Designing a minibinder against a TusE/DsrC/DsvC family sulfur relay protein

How can a small helical protein cover a surface that is partly oily and partly polar? This site, on a bacterial sulfur relay protein of the TusE/DsrC/DsvC family, mixes aromatic and aliphatic side chains with exposed loop backbone and charged groups. Burying nonpolar surface tends to pay, while burying a polar group without a partner has a cost.

The target sequence: MAVIEYQGVSVAIDDDGYLAEPENWNEDVARAISENEGVGELTGDMMDVINFMRSYYKNYHSFPILNAVCKNVHQPQECVNEEFIDPLSAWKIAGLANPGEEVVSYLKR

The starting binder, 89 residues long: QQQLSPQQQKQLVKKLKKEAKKIYKEAKSPEEYGKAGGKVRIMIEEQVKAGNDNLLDELIEEREKLGKKYAKLAKAAEAKEAAAKKAKQ

Modelled complex:
């Protein structure tokens, strides 16, 4: 477990970069994780993606289908890859649980 | 590149829905419910790679139906664990 410090916020993450205490998520935590992932500043469009992913997980307990994400937030088709380094970085910034090794491996290919 | 016939599409969707249900039935915990959703997601993403984008809405609908059921089970399981920890204090 590690602690990231960013703009006066301390965030505990596990060894794989996932938020250790998901119940503590807020936008300041998201910014800290974003810096840790190398993604950088979270814009309004990026926050729309993050909020969609969080809402989706609440409703369906799973990672959304990427082809539908950008359509649902009214952004260009490649919004996740263009706004975040990759879809997994967006998931971590959203403070959501590790989606499992199969999903992680699939996303890296 | 040739697309599947309408009859072939219906059979494929039926097969994939059945597979999705099987994947979720094997999950035994909130963590496994999430992994089941991930496996079904990969299955659907493979259809995009195969050029079967027209099947996505129906497959996503089935996955969301299953995911909603198992999200409720996950909440109930997590609530029971939290209550059990407090009762042991």

All structures and outcomes here are computed from models of the binding interface, and none is measured. Each trial is compared with the reference, the best design so far, beginning with the starting binder.

What does E64→F do? This glutamate on binder helix 3 hydrogen bonds to target Y56 and lies against both Y56 and Y60. The predicted effect is strongly negative. The model cannot place the mutant on the target with any certainty, so there are no new contacts to read. A bulky ring with no hydrogen bond acceptor may suit these tyrosines poorly.

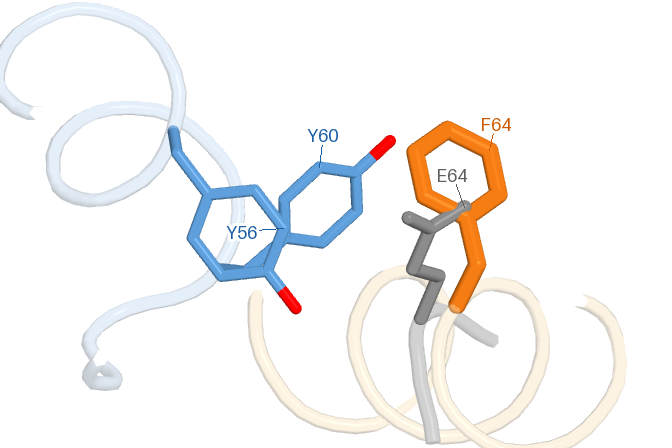
E64→F beside target Y56 and Y60, with the old side chain gray, the new one orange and target residues blue. Only one of the repeated predictions is pictured each time, with dashes for its possible hydrogen bonds; the discussion ignores those that don't recur across predictions.

How do R41→M and Y70→F fare together? R41, on binder helix 2, touches target F63 and I65 and hydrogen bonds to the P64 backbone, while binder Y70 makes no lasting target contact. The pair scores far above the start and becomes the reference. M41 keeps target F63 and I65 and adds Y106, and F70 stays out of contact. Flexible, nonpolar methionine plausibly suits this oily patch, though neither mutation is tested alone.

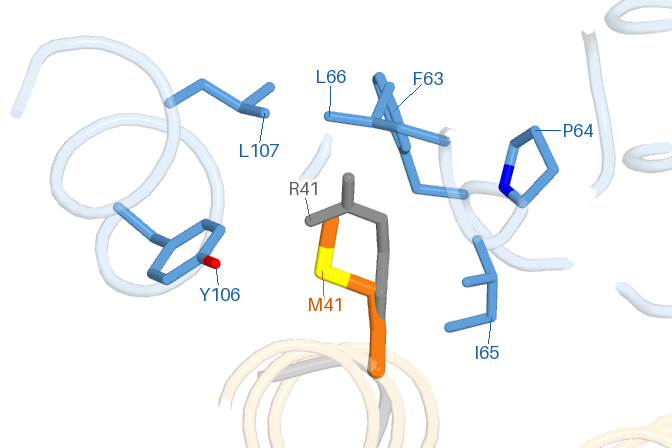
R41→M among target F63, P64, I65 and Y106.

What about M41→I with E45→R? Binder M41 spans target F63, I65 and Y106. One turn along, binder E45 touches target I65, L66 and Y106 and hydrogen bonds to the L66 backbone. The change is expected to hurt. I41 meets only target I65, and R45 only Y106, so thinner coverage of the patch is a likely cause.

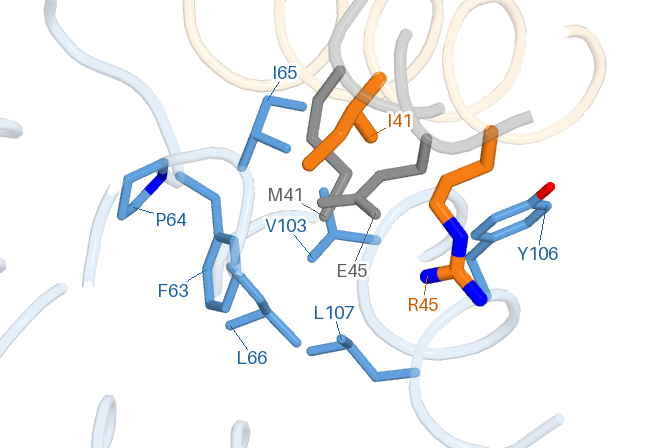
M41→I and E45→R near target F63, I65, L66 and Y106.

What follows from A71→D, on binder helix 3, where alanine rests against target Y60? The calculation disfavors it. The aspartate contacts target H61 instead, suggesting that a methyl group suits the tyrosine ring better than a charge does.

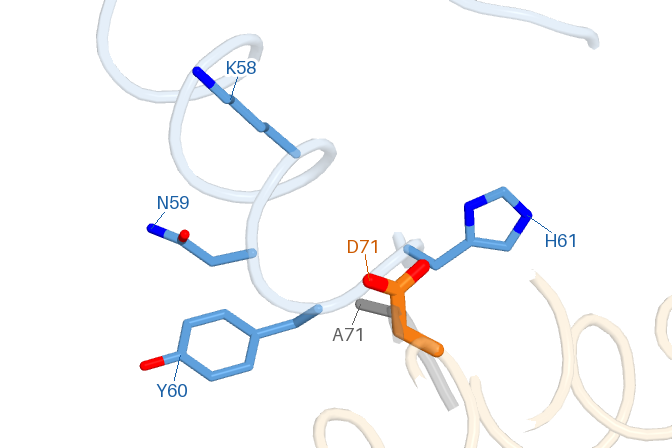
A71→D beside target Y60 and H61.

How does Y33→D affect binder helix 2, where the tyrosine only grazes target H61? By the model, the mutant is less likely to bind. D33 has no lasting target contact, and binder M41 and E45 lose target Y106 and L66, respectively. The direct contact explains little; perhaps the tyrosine supports the binder's own fold.

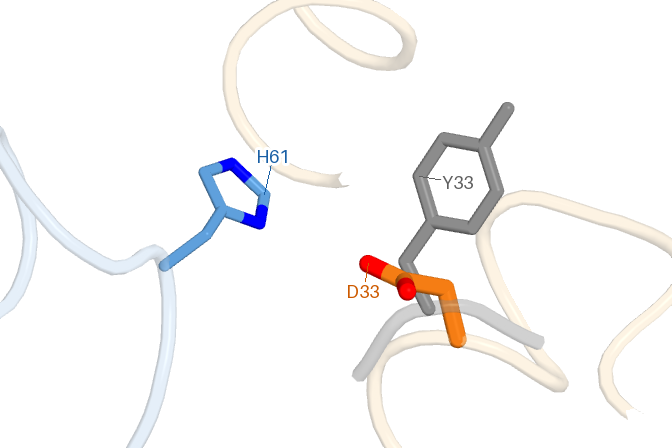
Y33→D near target H61.

What if Y33→M comes with E45→D? Binder Y33 brushes target H61, and binder E45 reaches target I65, L66 and Y106. This design scores below the reference. M33 still brushes the histidine. D45 gives up target I65 and hydrogen bonds to Y106 in place of L66, while binder M41 trades target I65 and Y106 for L66. The shorter acid may disturb the packing, but the two effects are not separated.

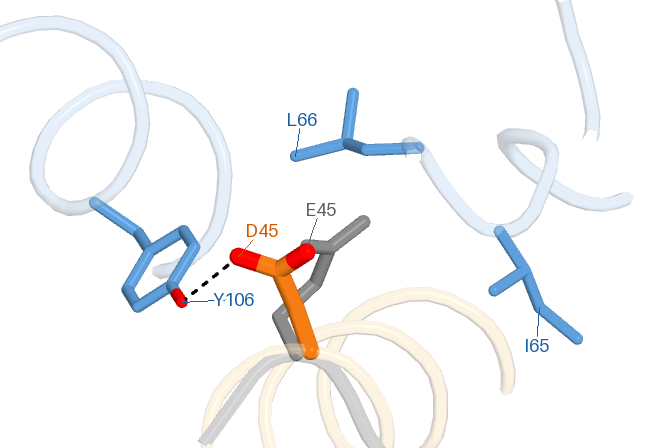
E45→D beside target I65, L66 and Y106.

What comes of I42→V and I60→E? Binder I42, on helix 2, lies against target E102 and Y106, and binder I60, on helix 3, against target I65. The pair is expected to help, and both mutations enter the reference. V42 adds target V103 to its contacts. E60 keeps target I65 and hydrogen bonds to Y56, although binder E64 loses that tyrosine. The smaller valine may seat better, the new hydrogen bond may pay, or both.

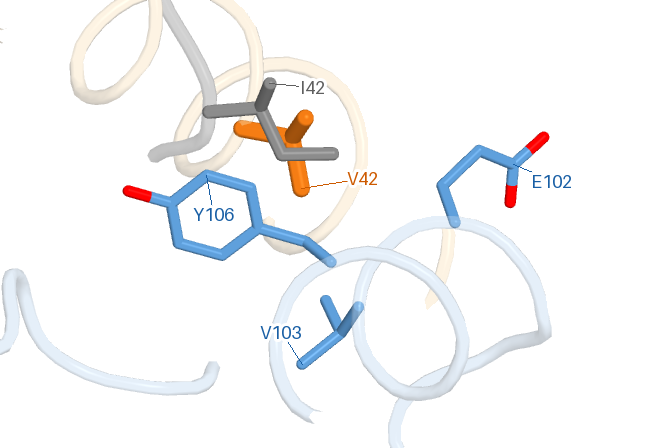
I42→V against target E102, V103 and Y106.

How does E45→M compare? The binder's glutamate still touches target I65, L66 and Y106, with its hydrogen bond to the L66 backbone. The calculation favors methionine, which is carried forward. M45 contacts just target I65 and Y106, but binder M41 gains target V103 and Y106, and binder E64 regains its hydrogen bond to target Y56. Nonpolar packing here seems to outweigh the lost backbone bond.

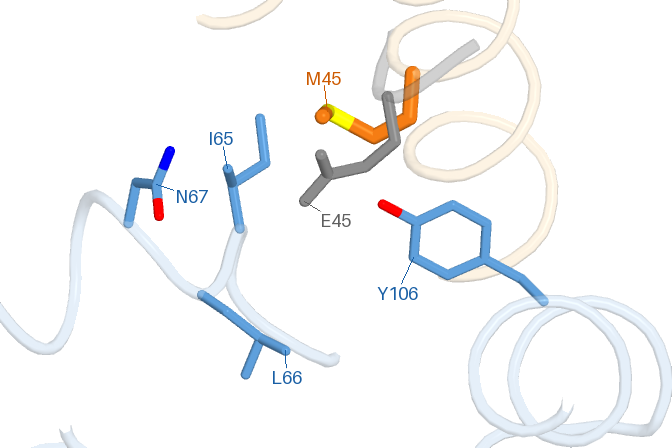
E45→M near target I65, L66 and Y106.

What happens with E60→Y and K68→R? Binder E60 hydrogen bonds to target Y56 and touches I65, and binder K68 leans on target Y60. The result scores far below the reference. The new tyrosine keeps target I65 and the arginine keeps target Y60, but binder positions 60 and 64 both lose their hydrogen bonds to target Y56. That loss is a plausible cause, though either mutation could contribute.

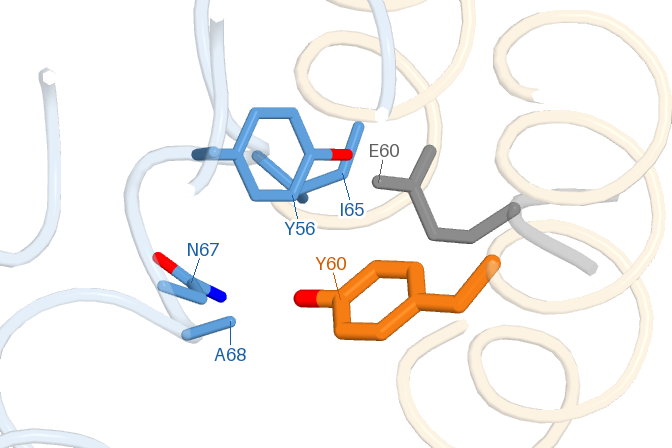
Binder mutation E60→Y beside target Y56 and I65.

What does K39→R do on binder helix 2, where lysine lies against target E102? The predicted effect is about neutral, so the reference keeps lysine. Arginine retains the contact and adds a salt bridge to E102. Water competes for surface charges, which may be why the pairing brings no clear gain.

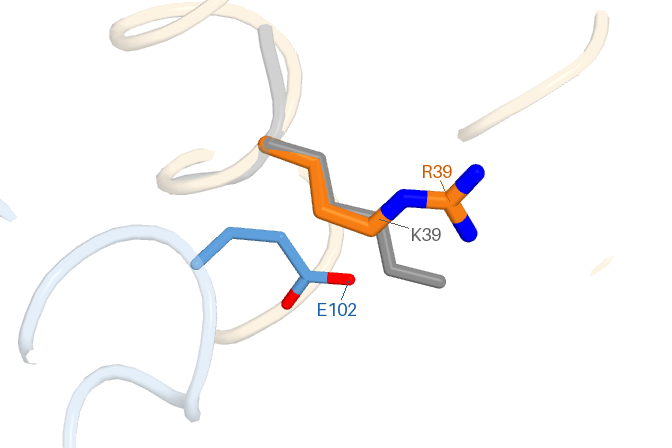
K39→R beside target E102.

How do E64→A and A74→E turn out? On binder helix 3, E64 hydrogen bonds to target Y56 and touches Y60, while A74 meets target H61. By the model, binding becomes much less likely. A64 keeps only target Y60, and E74 adds a hydrogen bond to target H61. The new bond apparently cannot replace the lost one, and the added charge may have its own cost.

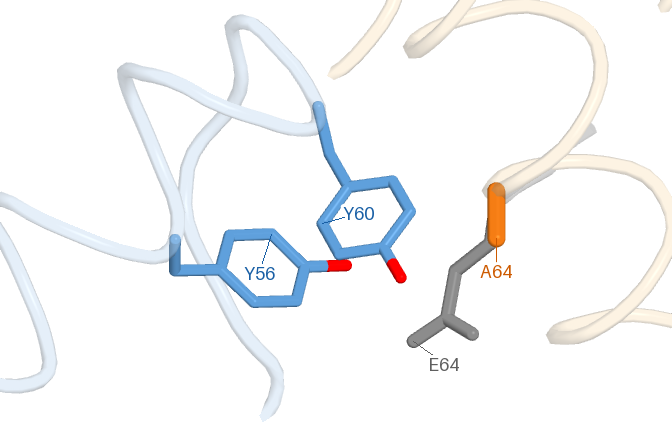
E64→A near target Y56 and Y60.

What about P30→A with E64→D? The backbone of binder P30 hydrogen bonds to target H61, and binder E64 engages target Y56 and Y60. The pair is strongly disfavored by the calculation. Both new residues keep those contacts, yet binder M41 loses target Y106, binder M45 loses target I65, and binder E60 loses its bond to target Y56. Perhaps the shorter aspartate holds its partners only by shifting the binder, though removing proline could also matter.

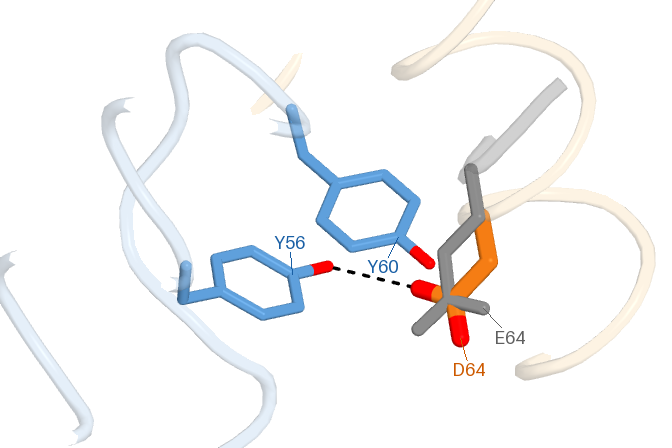
E64→D beside target Y56 and Y60.

What results from G38→L and V42→I on binder helix 2? G38 sits just within reach of target S62, P99 and V103, and V42 contacts target E102, V103 and Y106. The change is expected to hurt greatly. L38 presses on target F63, P99 and V103, but I42 loses target E102, and binder K35, K39 and M41 lose target G100, E102 and V103, respectively. The added bulk probably props the helix away from the surface.

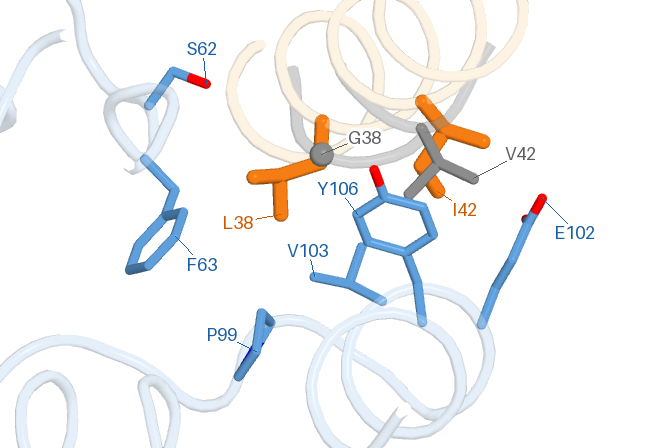
G38→L and V42→I among target F63, P99, E102, V103 and Y106.

What is the effect of E60→G, where the binder's glutamate links target Y56 and I65? The predicted effect is negative. Glycine holds neither partner, although binder L56 now touches target I65. This single mutation suggests that the glutamate is useful, through its contacts or because glycine tends to weaken a helix.

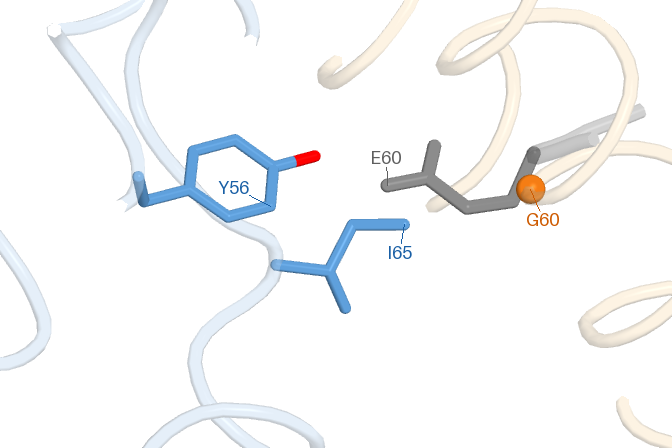
E60→G near target Y56 and I65.

How does G37→S fare on binder helix 2, where glycine only skims target S62? It scores below the reference. The serine touches and hydrogen bonds to target S62, but binder R63 loses its own bond to that residue, and binder V42 loses target V103. Even a small side chain here may displace better interactions.

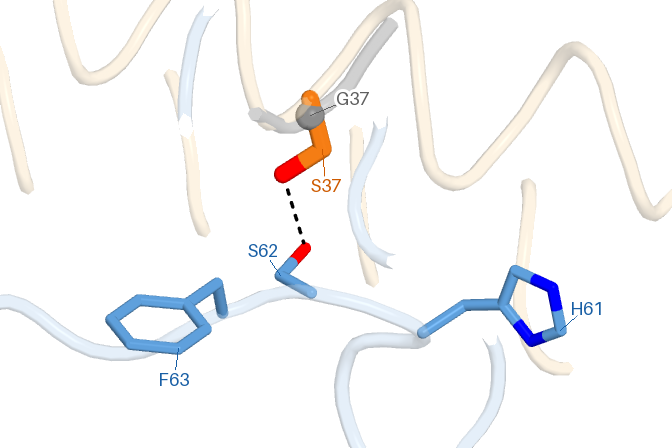
G37→S beside target H61, S62 and F63.

What do M41→A and V42→F do together? Binder M41 covers target F63, I65, V103 and Y106, and binder V42 meets target E102, V103 and Y106. The calculation heavily disfavors the pair. A41 has no lasting target contact, and F42 reaches only target E102. Alanine seems too short for the patch, and phenylalanine may be too large to settle beside it.

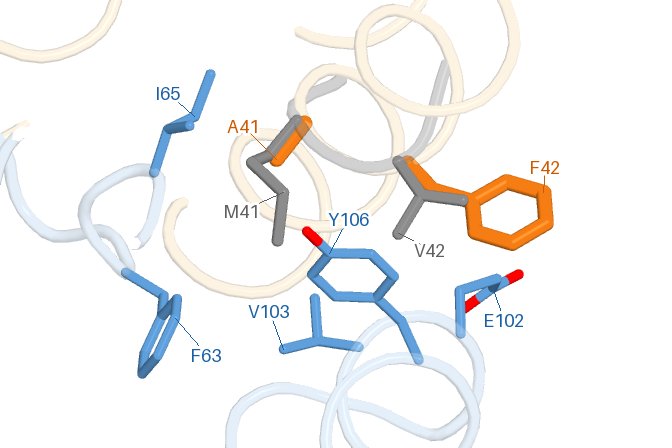
M41→A and V42→F among target F63, I65, E102, V103 and Y106.

What happens with R63→W? This arginine on binder helix 3 hydrogen bonds to target Y56, S62 and the F63 backbone. The mutant is far less likely to bind, by the model. Tryptophan finds no stable target partner, and binder E60 and E64 also lose their bonds to target Y56. Arginine, with its several hydrogen bond donors, probably organizes this polar network.

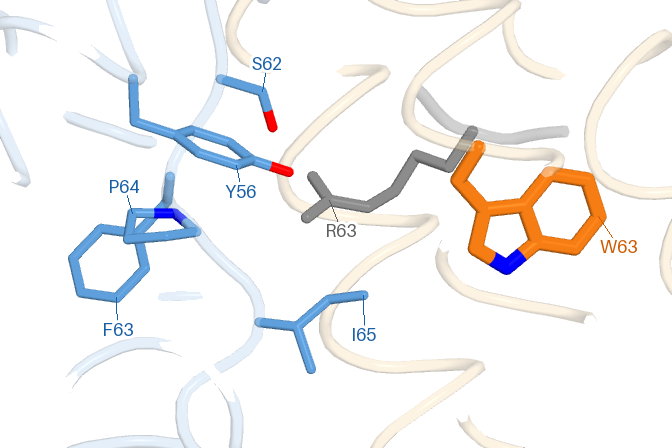
R63→W near target Y56, S62 and F63.

What comes of K35→R with E64→D? Binder K35, on helix 2, rests on target G100, and binder E64 engages target Y56 and Y60. The predicted effect is large and negative. R35 forms a salt bridge with target E102 and D64 keeps both tyrosines, but binder M41, V42 and M45 lose target Y106, E102 and I65, respectively. Both trials containing E64→D lose similar packing, which points to the shorter acid without isolating it.

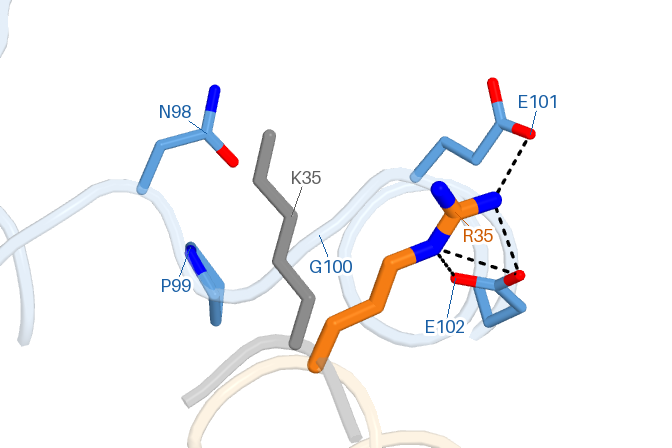
K35→R near target G100 and E102.

The best design overall carries R41→M, I42→V, E45→M, I60→E and Y70→F. It scores far above the start, and its interface is predicted with confidence.

Its sequence: QQQLSPQQQKQLVKKLKKEAKKIYKEAKSPEEYGKAGGKVMVMIMEQVKAGNDNLLDELEEEREKLGKKFAKLAKAAEAKEAAAKKAKQ

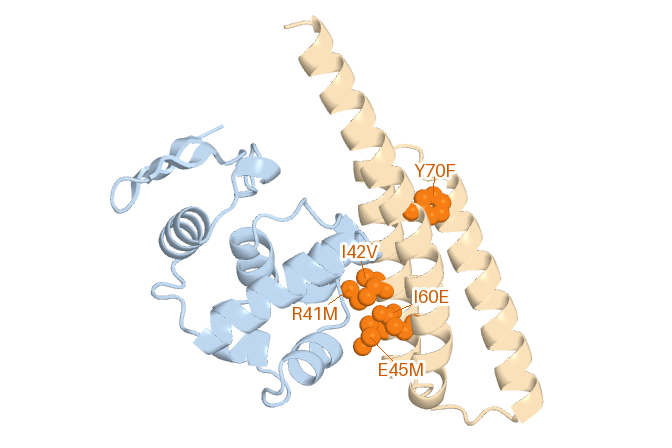
The final complex, with the target pale blue, the binder pale orange and side chains that differ from the start as orange spheres.

Against this target, the predictions favor a nonpolar cluster beside a polar network. On binder helix 2, they favor methionines at 41 and 45 and a compact valine at 42, together covering target F63, I65, V103 and Y106. On helix 3, they favor arginine at 63 and glutamates at 60 and 64, all hydrogen bonding to target Y56, with the arginine also holding target S62 and the F63 backbone. They also prefer to keep the binder's glycine at 37, probably glycine at 38, alanine at 71 and tyrosine at 33.

The predictions argue against aromatic rings at binder positions 63 and 64 and against aspartate at 33 or 71. Paired mutations also cast doubt on rings at 42 and 60 and on shorter side chains at 41, 45 and 64. An added hydrogen bond or salt bridge is not enough by itself to improve predicted binding, especially when the packing around it is disturbed.